Designing an antibody Fv against a YtkA-like domain protein

This site on a YtkA-like domain-containing protein from Allobacillus poses a problem of mixed chemistry. Acidic and basic side chains share its strands and loops with methionine and valine, so a binder must accommodate charges of both signs alongside greasy surface. All structures and effects on binding here are a model's predictions, not measurements.

Target: MKRILQLIFLIASLSFFTACGDDQVASEDEITPMNKVIIEIQMDNEMNVGQHPLKSQIYYEGEPLKETDQMMFEIWMADGESDREVVKGEHQGEGIYTAGFYFDEEGVYYVQARTDAKNEHVQTKNKINVGHRE

Starting Fv: VH: QVQLQESGPGLVKPSETLSLTCSISGVSVGYLHSSWIRQSPGKGLEWIGYIDEDGTTNYNPSLKSRLTISVDTSKNQFSLKITSVTAADTAVYYCASPLRPSVPLKDYWGQGTPVTVSS VL: EIVLTQSPATLSVSPGGRASLSCRASQSVRSLLSWYQQKPGQAPRLVIYGTNIRLTDISPRFSGSRSGTDFNLTISRMQSGDFAVYFCQQNRNGLYTFGQGTKLEIK

Computed backbone of the complex, before any changes:
Amino acid sequence: MKRILQLIFLIASLSFFTACGDDQVASEDEITPMNKVIIEIQMDNEMNVGQHPLKSQIYYEGEPLKETDQMMFEIWMADGESDREVVKGEHQGEGIYTAGFYFDEEGVYYVQARTDAKNEHVQTKNKINVGHRE
Amino acid sequence: QVQLQESGPGLVKPSETLSLTCSISGVSVGYLHSSWIRQSPGKGLEWIGYIDEDGTTNYNPSLKSRLTISVDTSKNQFSLKITSVTAADTAVYYCASPLRPSVPLKDYWGQGTPVTVSS
Amino acid sequence: EIVLTQSPATLSVSPGGRASLSCRASQSVRSLLSWYQQKPGQAPRLVIYGTNIRLTDISPRFSGSRSGTDFNLTISRMQSGDFAVYFCQQNRNGLYTFGQGTKLEIK
């Protein structure tokens, strides 16, 4: 049962790699190939305009990976993909990486975390809704 | 190893069309942010425009009415045409693929090719 | 159009010294500012993108910073290979513009 799910994850991951820079659009409705390295974005998906922490945690084979060479966060508005901003993540221990980012407009954002670890290039993106509800 | 190389006439008469080609090796042109930049003698750099891997173009507004950038995937090339040239179009022309954070490719530039517009 | 204004036009620094190059944007470019190095007869070479992200092979002696629309490139412990012309470049909304350059020369 679990082995079949892992094989399907691997196939979708290969499709993602060939589409370089794509958002892995179909990943939620299908079983993707299992990478041994997984990034989890640990942020609220709704926030107000202003300064907010970006946060991720990296795992290898289901366990926290203590450290990676470099964690990068990429941020862009859904209607402004050409304007991708980047922030380098700072290691907080036990594979947790953080950075600050100022969200200066209301709208739909994507935050993508990416790294190279264990000979894998991995990335994960979350959708963030930014408003000025108080 | 990725390489970009400009080619085309070094001398063009006023009112004619400047036509340049960028030949790419080491990667498919379909992965590049295929861009043209020029540098006038004694001046800084001027962005001309690009064509992306999905066919999206974006042109410098001051040149847009005279400008065409196109891709030939079968030859692994992209090209630049500027119509109705004047002396103001005299420059060194670079083809390039500037770095984009979302793509795991480096910043690539050709060596540059000088083009003179003269009677 | 977003105009990038670099200062000074020429900066003279002794080997081993520290250089600070300024780039001011006419309006916000967020963090979408890059620094290029160009030596005579060569194409520009990207040094820093995203305000302060060095490319892998760029020495930590190079650093970038931002205050609002003011951006700086700092080079510490100047070496012979660092003397060149430096351009800032922004790409907000997919429209690229360059500064006019700062020539960094041996004092």
């Amino acid at each position: 049962m679990k082995r079949i799910l892992q094989l399907i994850f691997l196939i979708a991951s290969l499709s993602f790699f060939t589409a370089c820079g794509d958002d892995q659009v179909a990943s939620e409705d299908e079983i993707t190939p299992m990478n041994k390295v997984i990034i989890e974005i640990q942020m609220d998906n709704e926030m107000n305009v202003g300064q907010h922490p970006l946060k991720s945690q990296i795992y290898y084979e289901g366990e926290p990976l203590k450290e990676t060479d470099q964690m990068m966060f990429e941020i862009w508005m859904a209607d402004g993909e050409s304007d991708r901003e980047v922030v380098k993540g700072e290691h907080q221990g036990e594979g947790i990486y953080t950075a600050g980012f100022y969200f200066d407009e209301e709208g739909v954002y994507y935050v993508q975390a990416r790294t190279d670890a264990k000979n894998e290039h991995v990335q994960t993106k979350n959708k963030i809704n930014v408003g000025h509800r108080e | 190893q990725v390489q970009l190389q400009e080619s085309g006439p070094g001398l063009v008469k006023p009112s004619e069309t400047l036509s340049l080609t960028c030949s790419i090796s080491g990667v498919s042109v379909g992965y590049l942010h295929s861009s043209w930049i020029r540098q006038s003698p004694g001046k800084g750099l001027e962005w001309i425009g690009y064509i992306d891997e999905d066919g999206t173009t974006n042109y410098n507004p001051s040149l847009k009415s005279r400008l065409t950038i196109s891709v030939d995937t079968s030859k692994n090339q992209f090209s630049l045409k500027i119509t109705s040239v004047t002396a103001a179009d005299t420059a060194v022309y670079y083809c390039a693929s500037p770095l984009r954070p979302s793509v795991p490719l480096k910043d690539y530039w050709g060596q540059g090719t000088p083009v003179t517009v003269s009677s | 159009e977003i105009v990038l204004t670099q200062s000074p036009a020429t900066l003279s620094v002794s080997p081993g010294g520290r250089a600070s190059l300024s780039c001011r944007a006419s309006q916000s470019v967020r963090s979408l500012l890059s620094w290029y190095q160009q030596k005579p007869g060569q194409a520009p070479r990207l040094v820093i993108y995203g305000t302060n992200i060095r490319l892998t092979d760029i020495s930590p002696r190079f650093s970038g910073s931002r205050s609002g629309t003011d951006f700086n490139l700092t080079i510490s412990r100047m070496q012979s290979g660092d003397f060149a012309v430096y351009f800032c470049q922004q790409n907000r909304n997919g429209l690229y513009t360059f500064g006019q350059g700062t020539k960094l020369e041996i004092k």

Numbering is sequential along each chain, without an antibody numbering scheme. Binder residues are marked VH or VL, and the parent is the best design so far.

1. What does VL S31L do in CDR-L1? Predicted affinity is about the same, and the parent stays. VL Ser31 hydrogen-bonds to target Glu85 through both backbone and side chain. Leucine keeps the backbone bond and rests against target Glu85 and Phe101, perhaps compensating for the lost hydroxyl.

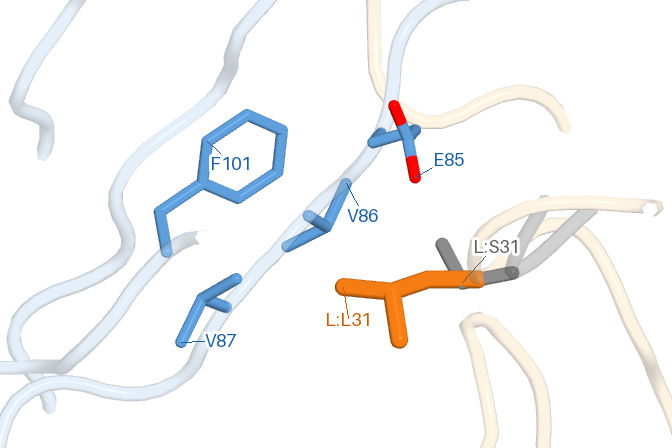
VL S31L near target Glu85 and Phe101, with the old side chain gray, the new one orange and target residues blue. The close-ups each come from a single predicted structure, whose polar contacts are dashed; the text follows the consensus of the predictions, so the two can differ.

2. How does VH P101R fare in CDR-H3? It comes out far behind in the prediction and is dropped. VH Pro101 lies against target Val86 and makes a backbone hydrogen bond to target Arg114. With arginine, the model cannot place the binder reliably. A long cation may fit poorly near the target's arginines in this arrangement.

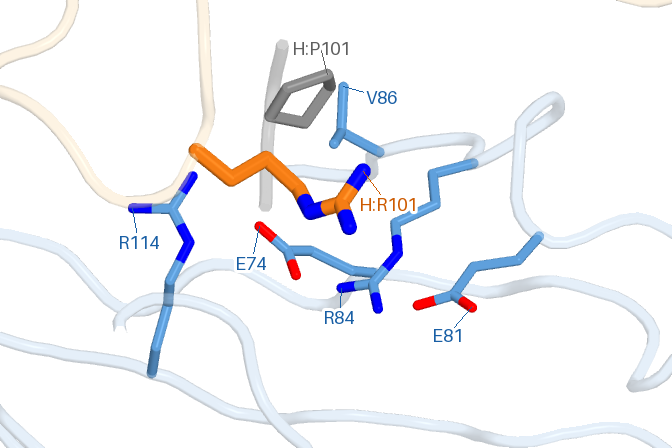
VH P101R laid onto the parent's pose, with target Arg84, Val86 and Arg114.

3. What follows from VL G94R in CDR-L3? Predicted affinity decreases, so glycine stays. VL Gly94 only grazes target Ser82 and Asp83, whereas arginine presses against Ser82 and hydrogen-bonds to it. The added contact does not explain the decline; the loop may depend on glycine's backbone freedom.

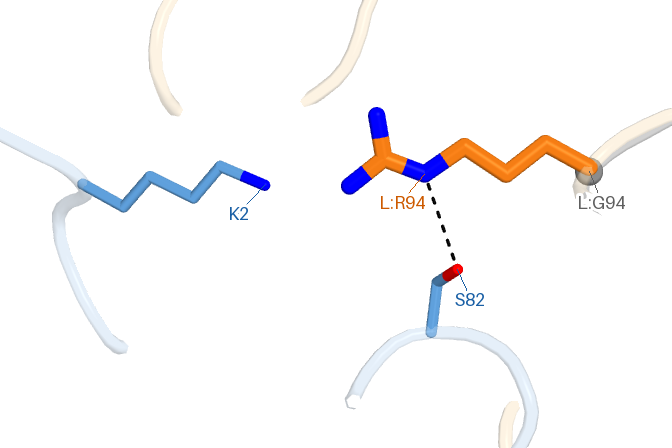
VL G94R with target Lys2 and Ser82, the old binder laid onto the new pose.

4. What happens when VH L99D in CDR-H3 is paired with VL N91S in CDR-L3? The design is far superior by the score and becomes the parent. Neither VH Leu99 nor its replacement touches the target steadily, and VL position 91 goes from brushing target Ser82 and Asp83 to brushing only Asp83.

   The binder settles differently, however. VH Val103 now meets target Arg114, VH Pro101 leaves target Val86, and VL Arg92 moves its salt bridge from target Glu105 to Asp83. The benefit is probably indirect, and cannot be assigned to either mutation alone.

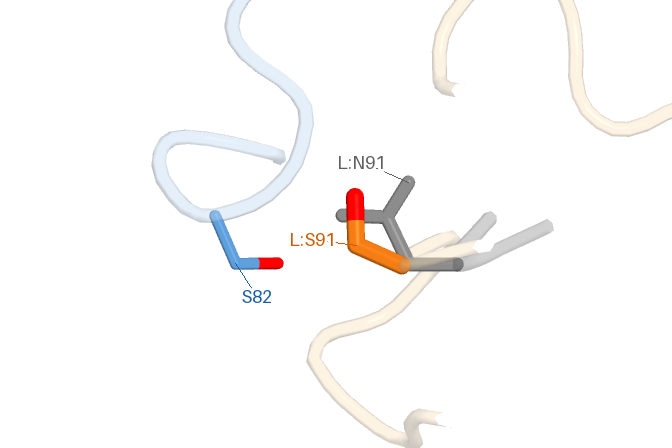
VL N91S beside target Ser82.

5. What does VH P101R do in this new parent? It comes out ahead in the prediction and is carried forward. Arginine keeps proline's backbone hydrogen bond to target Arg114, adds one to target His121 and packs against that histidine as the pose adjusts. The same mutation fares very differently in design 2, so the intervening pair of mutations presumably makes a place for the long side chain.

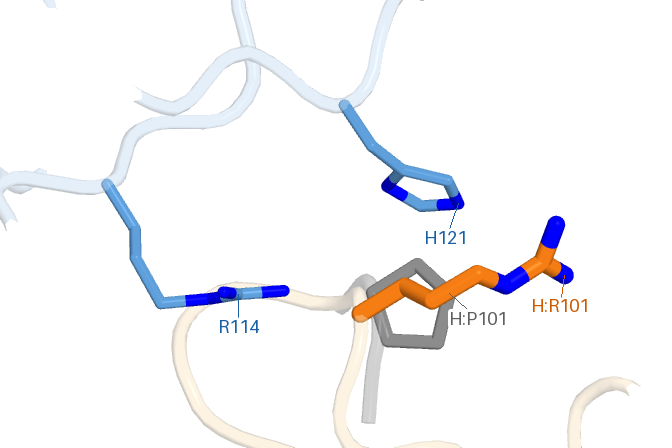
VH P101R with target Arg114 and His121.

6. Does VH D54S in CDR-H2 matter? The predicted effect is neutral, and the parent is kept. Neither aspartate nor serine has a lasting contact with the target, which likely explains why removing this charge makes so little difference.

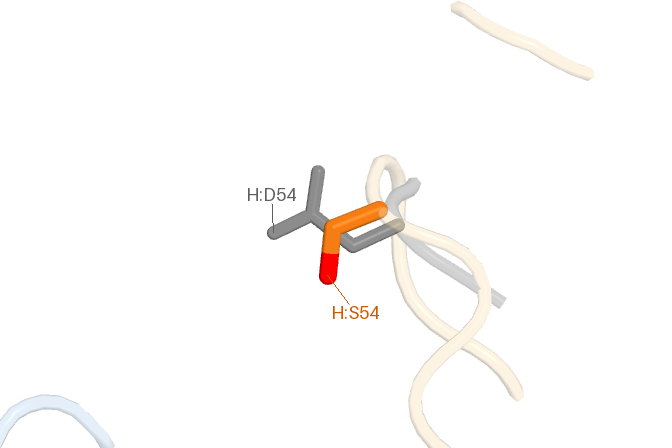
VH D54S, with no target residue near enough to draw.

7. How does VL R30K in CDR-L1 compare? It is level with the parent by the score and is not adopted. VL Arg30 packs against target Glu85 and forms salt bridges with target Glu85 and Asp104. Lysine retains only the packing. Those particular bridges therefore seem dispensable, at least while a positive charge remains near the acids.

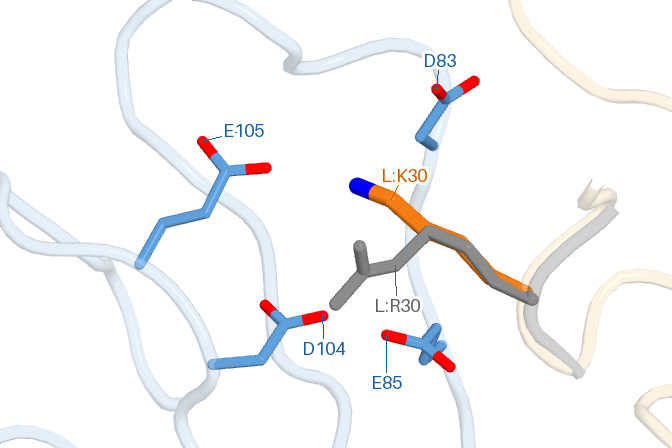
VL R30K with target Asp83, Glu85, Asp104 and Glu105.

8. What comes of combining VL Y49E in the framework with VL G50R in CDR-L2? Predicted affinity decreases sharply, and both are discarded. VL Tyr49 covers target Met72 and Val86, while glutamate makes no stable contact. VL Gly50 just skims target Val86; arginine packs there and hydrogen-bonds to the backbone of target Arg84.

   The binder moves, taking VH Arg101 off target His121 and VH Val103 off target Gln70, despite new contacts elsewhere. Uncovering the hydrophobic patch and crowding it with a charged residue are both plausible causes.

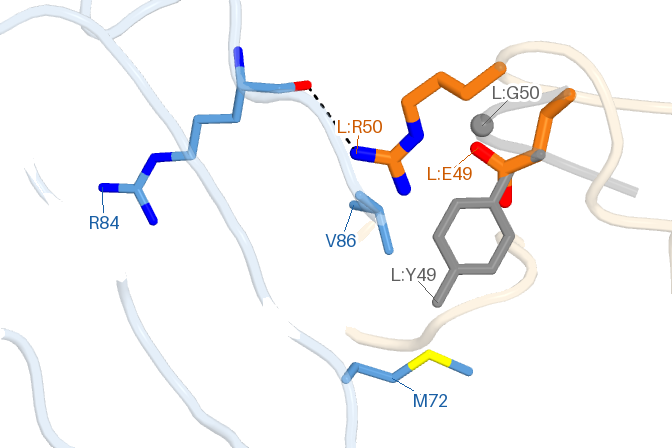
VL Y49E and G50R with target Met72, Arg84 and Val86.

9. Where do VH R101L and VH S102T leave CDR-H3? The predicted effect is strongly negative, so the parent stands. Leucine preserves the backbone bond to target Arg114 but loses both the packing and the hydrogen bond at target His121. Threonine, like the serine before it, only brushes the target near Asp116 and His121. Losing the histidine is the likelier cause, though neither mutation is tested separately.

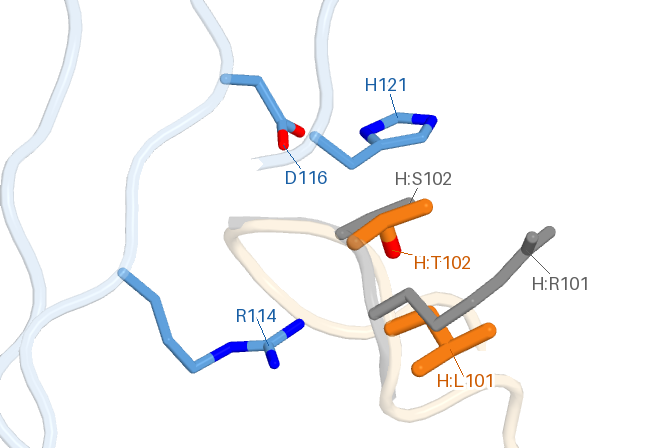
VH R101L and S102T with target Arg114, Asp116 and His121.

10. What is the effect of VL I53F in CDR-L2? The design is far inferior by the score, and isoleucine is retained. VL Ile53 sits against target Met72 and Lys88. Phenylalanine keeps Met72 but exchanges Lys88 for Gln70, and the binder shifts. A broad ring apparently fits this spot less well than a compact, branched side chain.

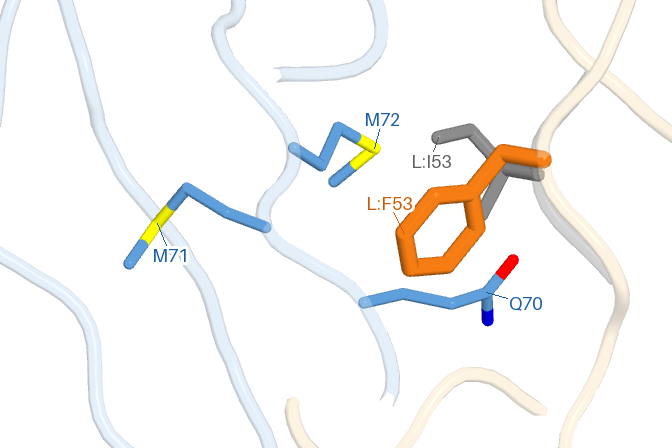
VL I53F with target Gln70, Met71 and Met72, the old binder laid onto the new pose.

11. How do VH S102L in CDR-H3 and VL R30D in CDR-L1 perform together? They come out far behind in the prediction and are set aside. No dependable pose emerges. In the parent, VH Ser102 lightly touches target Asp116 and His121, and VL Arg30 pairs with target Glu85 and Asp104. Aspartate would plausibly repel those acids, but the bulkier leucine may also contribute.

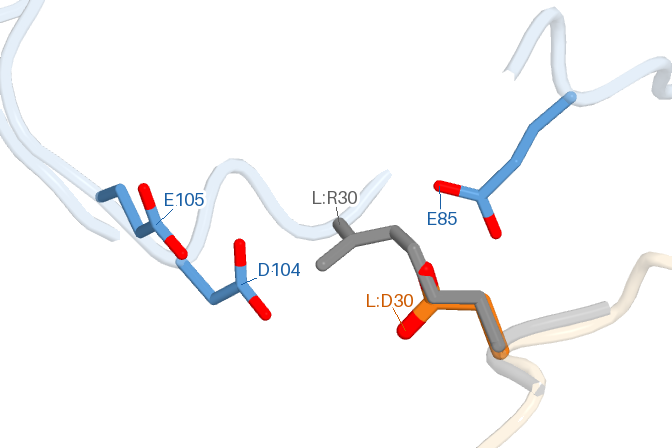
VL R30D laid onto the parent's pose, with target Glu85, Asp104 and Glu105.

12. What about VL L32V in CDR-L1? Predicted affinity decreases, and leucine stays. VL Leu32 lies across target Asp83 and Glu85, while valine packs only against Glu85. Even acidic residues offer carbon atoms to pack against, and valine seems too short to span this pair.

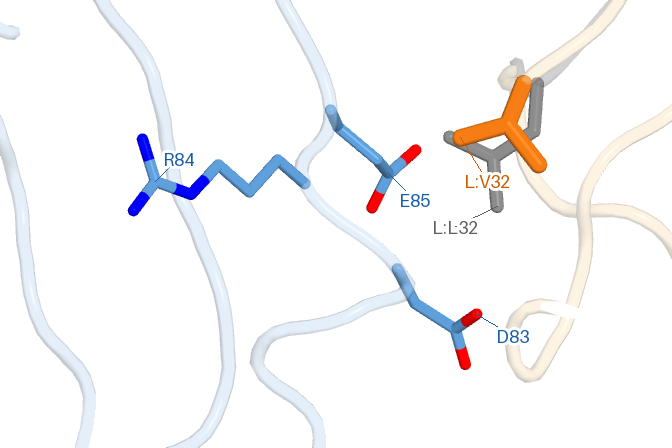
VL L32V with target Asp83, Arg84 and Glu85.

13. And if VL L32V is combined with VL N93E in CDR-L3? The predicted effect is negative, leaving the parent in place. Valine now merely grazes target Asp83 and Arg84. Glutamate keeps the backbone hydrogen bond that VL Asn93 makes to target Asp83, but brings a negative charge close to that acid. Repulsion is plausible, although L32V alone could account for the decline.

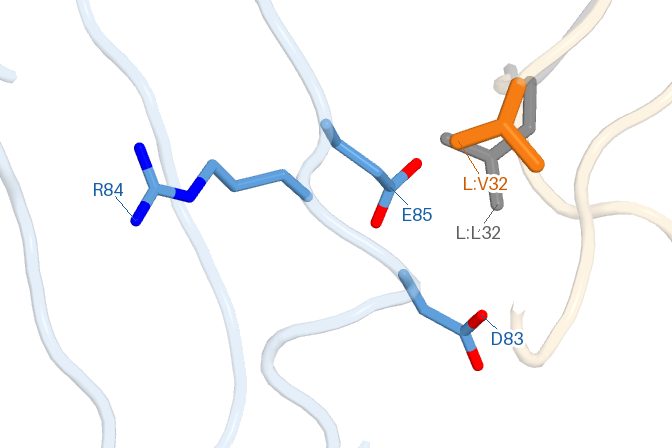
VL L32V, from the paired design, with target Asp83, Arg84 and Glu85.

14. How does VL I53Y fare in CDR-L2? It falls far behind in the prediction and is not kept. Like phenylalanine, tyrosine contacts target Gln70 and Met72 and gives up Lys88. The pose changes: VH Arg101 leaves target His121 and approaches the like-charged target Arg84, while VH Val103 moves from target Gln70 to His121. Ring bulk here seems to disturb even the other chain's contacts.

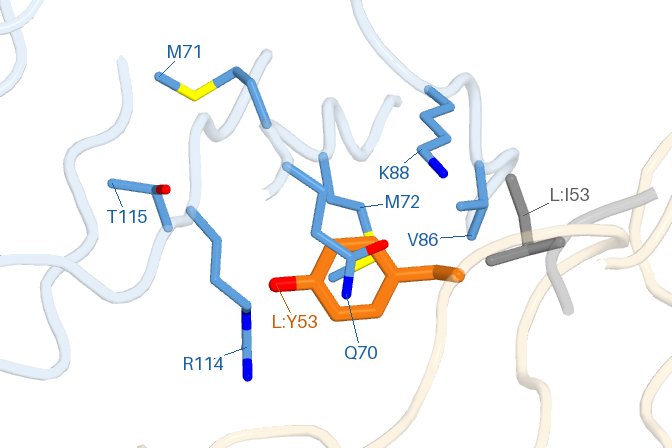
VL I53Y with target Gln70, Met72, Val86 and Lys88.

15. What do VL S31Y in CDR-L1 and VL I53L in CDR-L2 give together? Predicted affinity decreases greatly, and neither is carried forward. Tyrosine keeps the backbone bond to target Glu85 but replaces serine's side-chain bond with packing. Leucine holds target Met72 and trades Lys88 for Val86. As the binder shifts, VL Tyr49 loses target Val86 and VH Arg101 loses its hydrogen bond to target His121. Either mutation could be responsible, though losing Lys88 echoes the aromatic substitutions for VL Ile53.

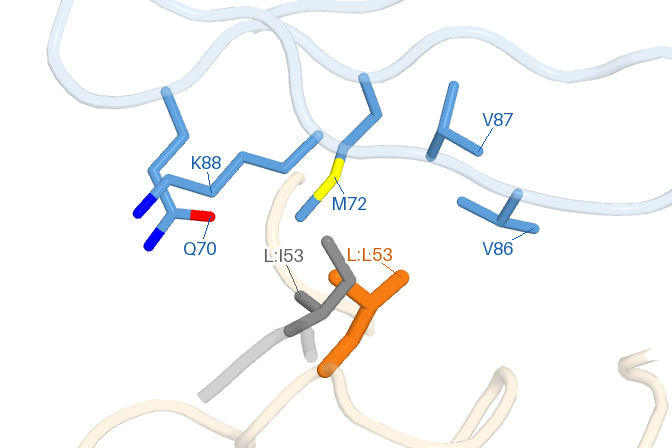
VL I53L with target Met72, Val86 and Lys88.

16. What results from VH P104L in CDR-H3 with VL R30F in CDR-L1? The design is inferior by the score, so the parent remains. VH Pro104 skims target Gln70 and Met72, whereas leucine packs against Gln70. Phenylalanine still rests on target Glu85 but cannot form salt bridges. In the altered pose, VH Ser102 gains a backbone bond to target Arg114, but VH Arg101 stops packing on target His121 and VL Arg92 loses its bridge to target Asp83. Lost charge or a reshaped loop could each explain the result.

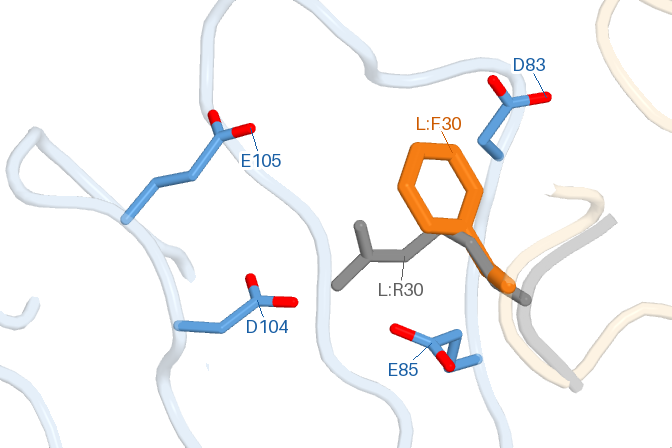
VL R30F with target Asp83, Glu85, Asp104 and Glu105.

Design 5 is the best overall, carrying VH L99D, VH P101R and VL N91S. It comes out far ahead of the start in the prediction, and its interface is modelled with confidence.

Final Fv: VH: QVQLQESGPGLVKPSETLSLTCSISGVSVGYLHSSWIRQSPGKGLEWIGYIDEDGTTNYNPSLKSRLTISVDTSKNQFSLKITSVTAADTAVYYCASPDRRSVPLKDYWGQGTPVTVSS VL: EIVLTQSPATLSVSPGGRASLSCRASQSVRSLLSWYQQKPGQAPRLVIYGTNIRLTDISPRFSGSRSGTDFNLTISRMQSGDFAVYFCQQSRNGLYTFGQGTKLEIK

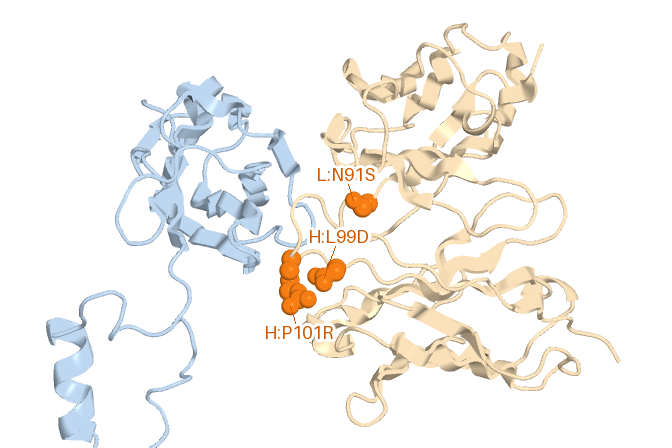
The final complex, with the target pale blue, the binder pale orange and the side chains that differ from the start as orange spheres.

What does this target want from a binder? In CDR-H3, the predictions favor VH Arg101 against target His121, provided VH Asp99 and VL Ser91 accompany it. VH Arg100 and Arg101 make backbone bonds to target Arg114. VH Val103 lies against target Gln70, Met72, Arg114 and Thr115, and its backbone bonds to target Asp116.

Around target Met72, Val86 and Lys88, the favored arrangement is an aromatic VL Tyr49, a small VL Gly50 and a branched VL Ile53. Facing the target's acids, it is arginine or lysine at VL 30, serine or leucine at VL 31 with its backbone bond to target Glu85, and the full reach of VL Leu32. VL Arg92 and Asn93 engage target Asp83.

The predictions argue against rings at VL 53, valine at VL 32 and arginine at VL 94. Less certainly, since these mutations appear only in pairs, they also discourage acids at VL 30, 49 and 93 and replacing VH Arg101 with leucine.